The surface this binder covered on YjcF, a putative N-acetyltransferase from Pseudomonadota, ran from a glycine-rich loop, across a histidine-bearing loop and the helix after it, to a nonpolar patch beside two aspartates. All structures and binding outcomes here were predicted by computation, and none came from an assay.

The target's sequence was: MKNKLNGAWNTFDALSPRDVHDLLKLRQDVFMLEQDCLFPEIDGNDPDTEHYLLRDAETGALAGAIRLSSSDDGAVRIGRVVVAQSHRGLGLGRDLMLAGMEKARQIAPSGQVHLSAQAHLEKFYASLGFRTVSEVYLEDDIPHIDMIASH

The 88-residue minibinder began as: RSYYDVLEQLIDSFYAPDEILAGLSRAEEKRFARDASILYLRLRAALEEGSGSRREIFDEFLADPENREIAERVRRLIEKNDFDFDLR

Predicted starting complex, target first:
Amino acid sequence: MKNKLNGAWNTFDALSPRDVHDLLKLRQDVFMLEQDCLFPEIDGNDPDTEHYLLRDAETGALAGAIRLSSSDDGAVRIGRVVVAQSHRGLGLGRDLMLAGMEKARQIAPSGQVHLSAQAHLEKFYASLGFRTVSEVYLEDDIPHIDMIASH
Amino acid sequence: RSYYDVLEQLIDSFYAPDEILAGLSRAEEKRFARDASILYLRLRAALEEGSGSRREIFDEFLADPENREIAERVRRLIEKNDFDFDLR
């Protein structure tokens, strides 16, 4: 049985300095240090996006996070999906995606949600309503596909 | 866990990304993502193009030594991690 987790959406300006520190540390720890992904983690877009922070209710630790951006044409992009090593194997990746999909429906009800997926995860995203819309391409030697969901 | 179970889990099952990270080293995570993606895409194509039963298609797929080797590497990582594919 997992600890109770509390999730909340925040605009960037509503995040506390502690929230910002914890978010950037989690992304650095997972994306750059664990996964050996060499891309600019702080890409300048965080101030203009919405952030879902999932915290362990018992310890206050940041267990997971997701970033969601939208454009005027109604497109929504989900990214920076991350789960802390301490909270893996609990299905939190699905929980984060469900929170992102619900938020997208609220802010852009007629829009589409976009993401890039490792190809072996196609069935996982399909279970959330995504469908593949690109040919296979390589990123970091791993096959990827682009996927879209409609509300 | 057999090769056939691995193939069925890739085609019929789904799992959250964080489930594949549990218990794997960083190098193993990258190898799993690469190998599982290659295996999935090849198997999906074989099922679309093949004739006969699913088992017959799997038999032909695994007769290719490269596919068998990739399936073995994925199988070993699944067994080492002991993660559970969720069929929901």

Each variant was built on and compared with the best design so far, which I'll call the template.

We began with Ala33 to Gly, in the binder's third helix, and there was reason to expect much weaker binding. Alanine's methyl group had rested against target Ile142; without it, the binder could not be placed reliably. Glycine probably cost both that contact and some helix stability.

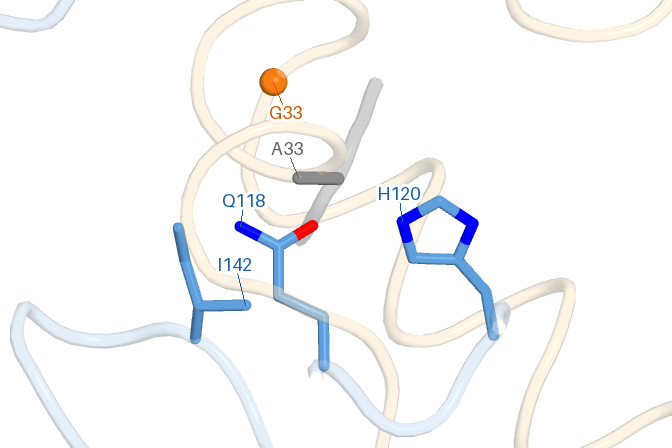
Ala33 to Gly, overlaid on the template's pose near target Gln118, His120 and Ile142, with the old side chain gray, the new orange and the target blue. The close-ups each come from a single predicted structure, whose polar contacts are dashed; the discussion ignores those that don't recur across predictions.

Arg26 to Ser with Ala33 to Pro, both in that helix, was classed as sharply reducing predicted affinity. Arg26 had lain against target Glu34 and Gln35, but now no convincing complex emerged. A mid-helix proline was the likelier culprit, though neither replacement was tested alone.

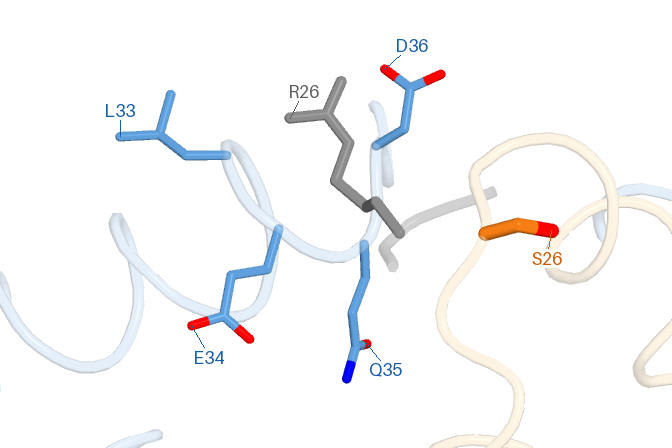
Arg26 to Ser, overlaid on the template's pose near target Glu34 and Gln35.

With Lys30 to Glu, also in the third helix, computed binding came out far weaker than the template's. Lysine had formed a salt bridge with target Asp140, whereas glutamate only grazed target Ile142, and binder Tyr15 lost its packing against target His120. The acidic loop presumably repelled the new negative charge.

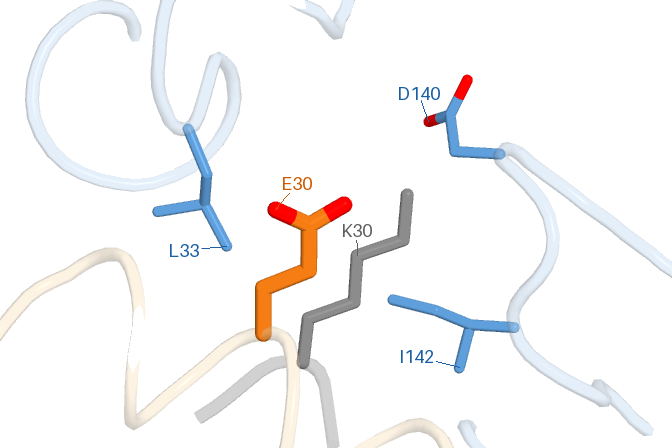
Lys30 to Glu, with target Leu33, Asp140 and Ile142.

After Asp18 to His in the second helix and Arg34 to Gln in the third, the modelled interface was plausibly far less stable. Asp18 had hydrogen-bonded to the backbone of target Gly89, Gly91, Leu92 and Gly93, and Arg34 had paired with target Asp141. No dependable arrangement remained to show which loss mattered.

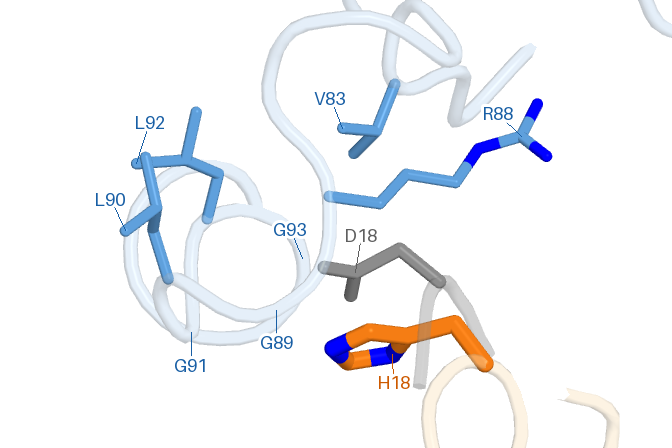
Asp18 to His, with target Val83 and Arg88 through Gly93.

The third-helix variant Ala36 to Arg with Leu41 to Phe was predicted to be a much worse binder than the template. Alanine had sat against target His120, and leucine against target Ala119, Val136 and Pro143. The larger side chains may have crowded this face, but their placement was uncertain.

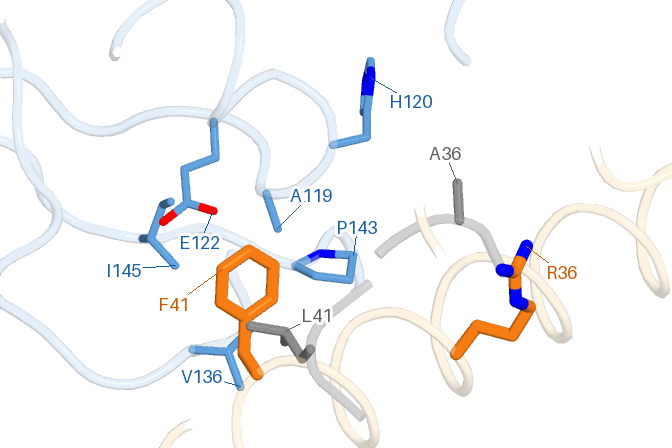
Ala36 to Arg and Leu41 to Phe, with target Ala119, His120, Val136 and Pro143.

For Ile20 to Arg, in the second helix, with Lys30 to Ala, there was reason to expect weaker binding. Isoleucine's packing against target His120 dwindled to a glancing touch, and alanine merely brushed target Glu34 and Ile142. Losing the bridge to target Asp140 may again have contributed.

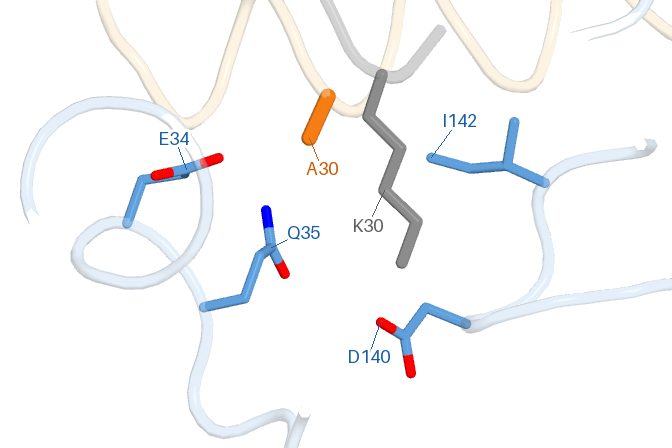
Lys30 to Ala, with target Glu34, Asp140 and Ile142.

Ala22 to Val, in a loop, with Arg26 to Pro was classed as enhancing predicted affinity, and this variant became the template. Alanine had grazed target Gly89, while valine found no lasting partner; proline kept contact with target Glu34 but not Gln35. These contacts did not explain the gain, though helices often accept proline near their start.

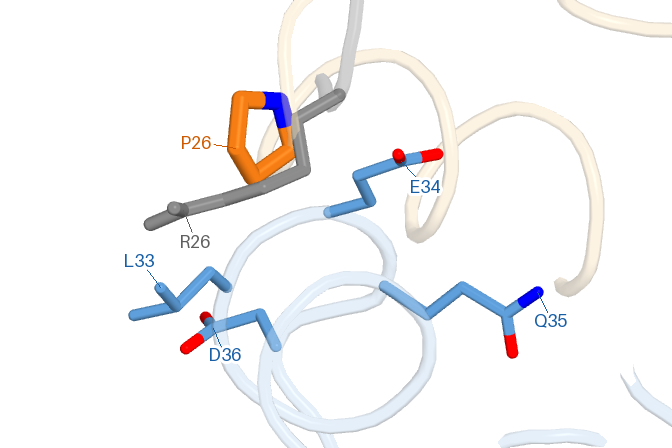
Arg26 to Pro, with target Leu33 through Asp36.

With Ser37 to Leu, in the third helix, computed binding came out far weaker than the new template's. Serine had hydrogen-bonded to the backbone of target Ala119 and His120 while nestling against them and Pro143. Leucine, bulkier and without a hydroxyl, probably could not fill that role, and no trustworthy complex was found.

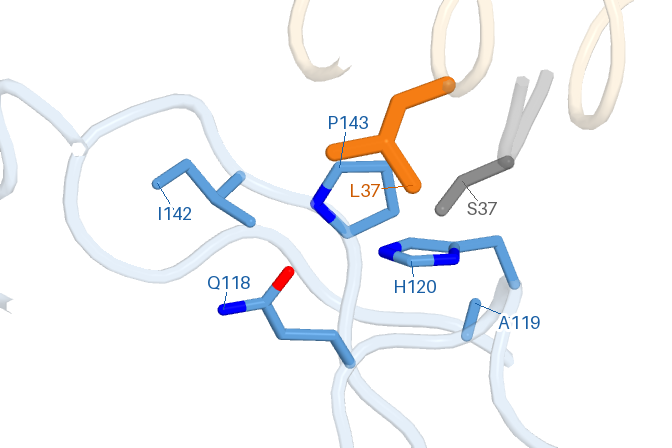
Ser37 to Leu, with target Ala119, His120 and Pro143.

After Ala16 to Tyr, in a loop, and Asp18 to Ala, the modelled interface was plausibly less stable. Tyrosine retained the contact with target Phe124. Ala18 still met target Val83, but gave up the contact with Arg88 and the hydrogen bond to Gly93's backbone. That cast suspicion on the missing carboxylate, a natural partner for backbone amides.

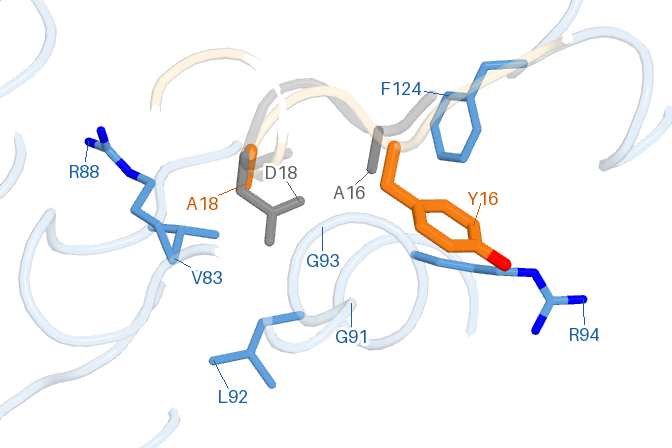
Ala16 to Tyr and Asp18 to Ala, with target Val83, Arg88, Gly93 and Phe124.

The Leu21 to Thr variant, altered in the second helix, was predicted to be a better binder than the template, and took its place. Leucine had held no consistent contact in that template, whereas threonine hydrogen-bonded to target Arg88, a likely source of the gain.

Other contacts shifted too. The backbone of binder Leu24 bonded to target Gln85, and binder Lys30 and Tyr40 reached target Leu33 and Ala119, respectively. Binder Phe14 left target Phe124, while binder Pro26 and Glu29 drew away from target Glu34, perhaps easing repulsion between the glutamates.

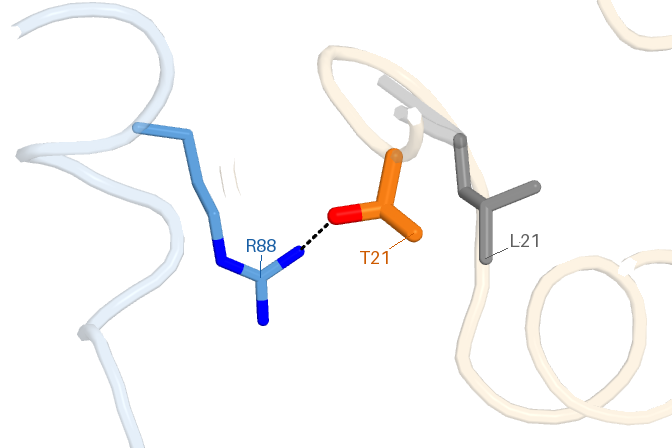
Leu21 to Thr, with target Arg88.

There was reason to expect that Arg44 to Gln, in the third helix, made binding neither stronger nor weaker, so the template stayed. A salt bridge with target Glu122 gave way to faint contact with target Lys123. Apparently that bridge contributed little.

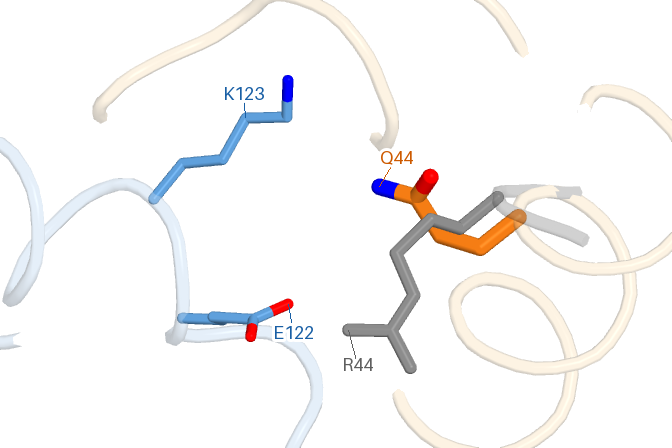
Arg44 to Gln, with target Glu122 and Lys123.

Ile11 to Met in the first helix, with Phe14 to Glu in the following loop, was classed as roughly neutral for predicted affinity and was not kept. Position 11 still bonded to target Lys123 through its own backbone, and glutamate lay against target Lys123 and Ser127 as phenylalanine had. Neither contact seemed to need the original side chain.

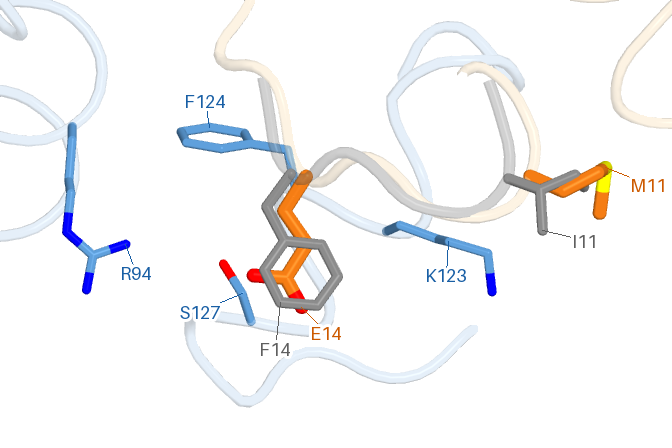
Ile11 to Met and Phe14 to Glu, with target Lys123, Phe124 and Ser127.

With Pro26 to Arg, restoring the starting residue, computed binding came out about equal to the template's, and proline stayed. Proline had by now rested on target Leu33; arginine did too, while reaching target Asp29 and bonding to the backbone of Gln28 and Met32. Elsewhere, binder Phe14 and Asp18 gained packing and Tyr40 lost some. Proline thus looked dispensable, at least in this background.

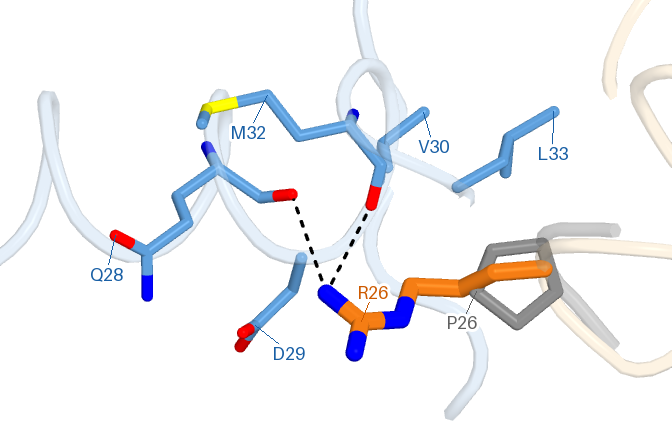
Pro26 to Arg, with target Gln28, Asp29, Met32 and Leu33.

After Tyr15 to Glu, in a loop, and Ala33 to Glu, the modelled interface was plausibly far less stable. Tyrosine had hydrogen-bonded to target His120 and leaned on it and Leu121, while alanine had covered target Ile142. Charges may have suited these spots poorly, though the variant gave no credible structure to inspect.

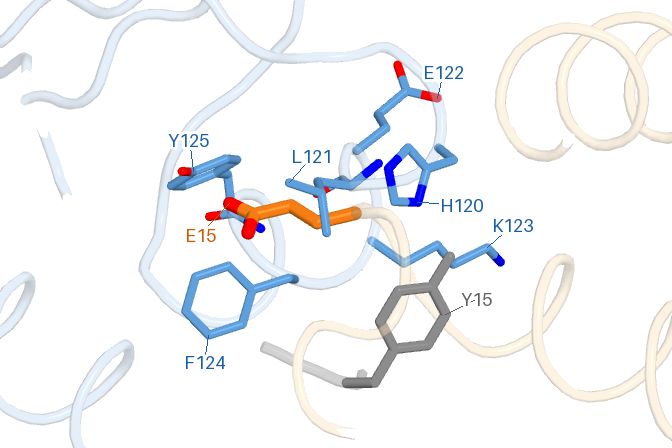
Tyr15 to Glu, overlaid on the template's pose near target His120 through Tyr125.

The Tyr15 to Phe variant was predicted to be about as good a binder as the template, which was retained. Without the hydroxyl, the bonds to target His120 vanished and the ring only skimmed target Leu121 and Phe124. Either those bonds mattered little, or a new contact between binder Phe83 and target Gly89 compensated.

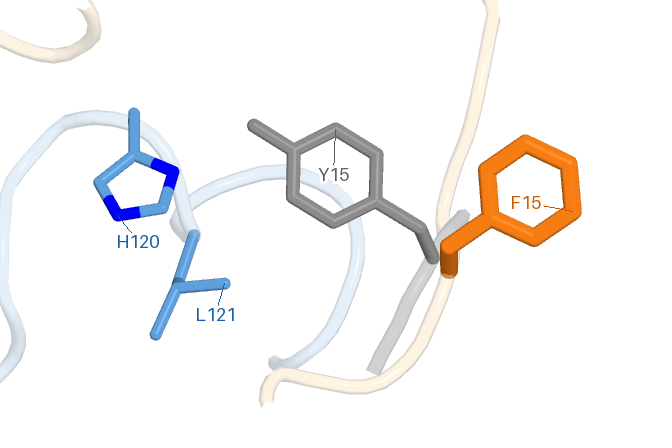
Tyr15 to Phe, with target His120 and Leu121.

For Leu10 to Ile, in the first helix, with Ala33 to Glu, there was reason to expect weaker binding. Position 10 lost its light touch on target Lys123, and Glu33 exchanged target Ile142 for packing and a hydrogen bond with target Gln118. Binder Leu24, Lys30 and Phe32 lost their respective contacts with target Gln85, Leu33 and His120, suggesting that glutamate was accommodated at its neighbours' expense.

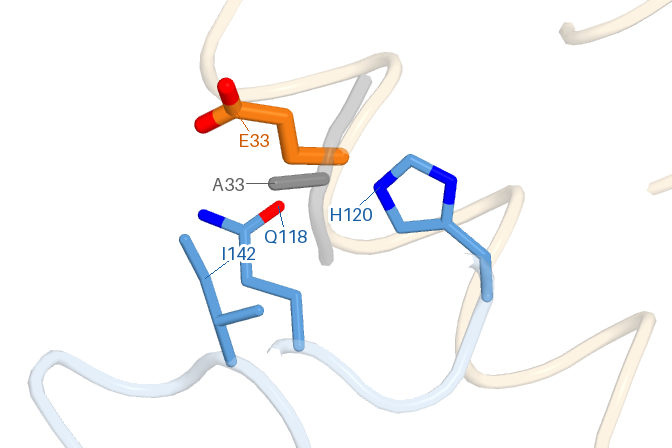
Ala33 to Glu, with target Gln118, His120 and Ile142.

The best design overall carried Leu21 to Thr, Ala22 to Val and Arg26 to Pro. It was predicted to bind better than the starting design, through a confidently modelled interface.

Its sequence was: RSYYDVLEQLIDSFYAPDEITVGLSPAEEKRFARDASILYLRLRAALEEGSGSRREIFDEFLADPENREIAERVRRLIEKNDFDFDLR

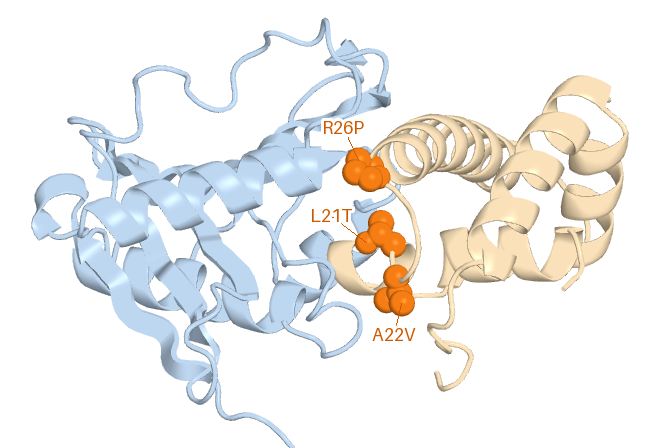
The whole final complex, with the target pale blue, the binder pale orange and the side chains changed from the start as orange spheres.

So what did this target want? The predictions favored a close-fitting third helix on the binder: alanine at 33 against target Ile142, a small hydrogen-bonding serine at 37 against the backbone of target Ala119 and His120, and a positive charge at 30 facing target Asp140. They also favored threonine at 21 as a polar partner for target Arg88. Less certainly, since the evidence came from paired replacements, they favored aspartate at binder position 18, a small residue at 36, aliphatic side chains at 20 and 41, and an aromatic ring at 15, with or without its hydroxyl.

Binder positions 11, 14, 26 and 44 allowed some freedom. What the predictions disfavored was a negative charge at 30, bulk at 37, and glycine at 33, probably along with proline or glutamate there.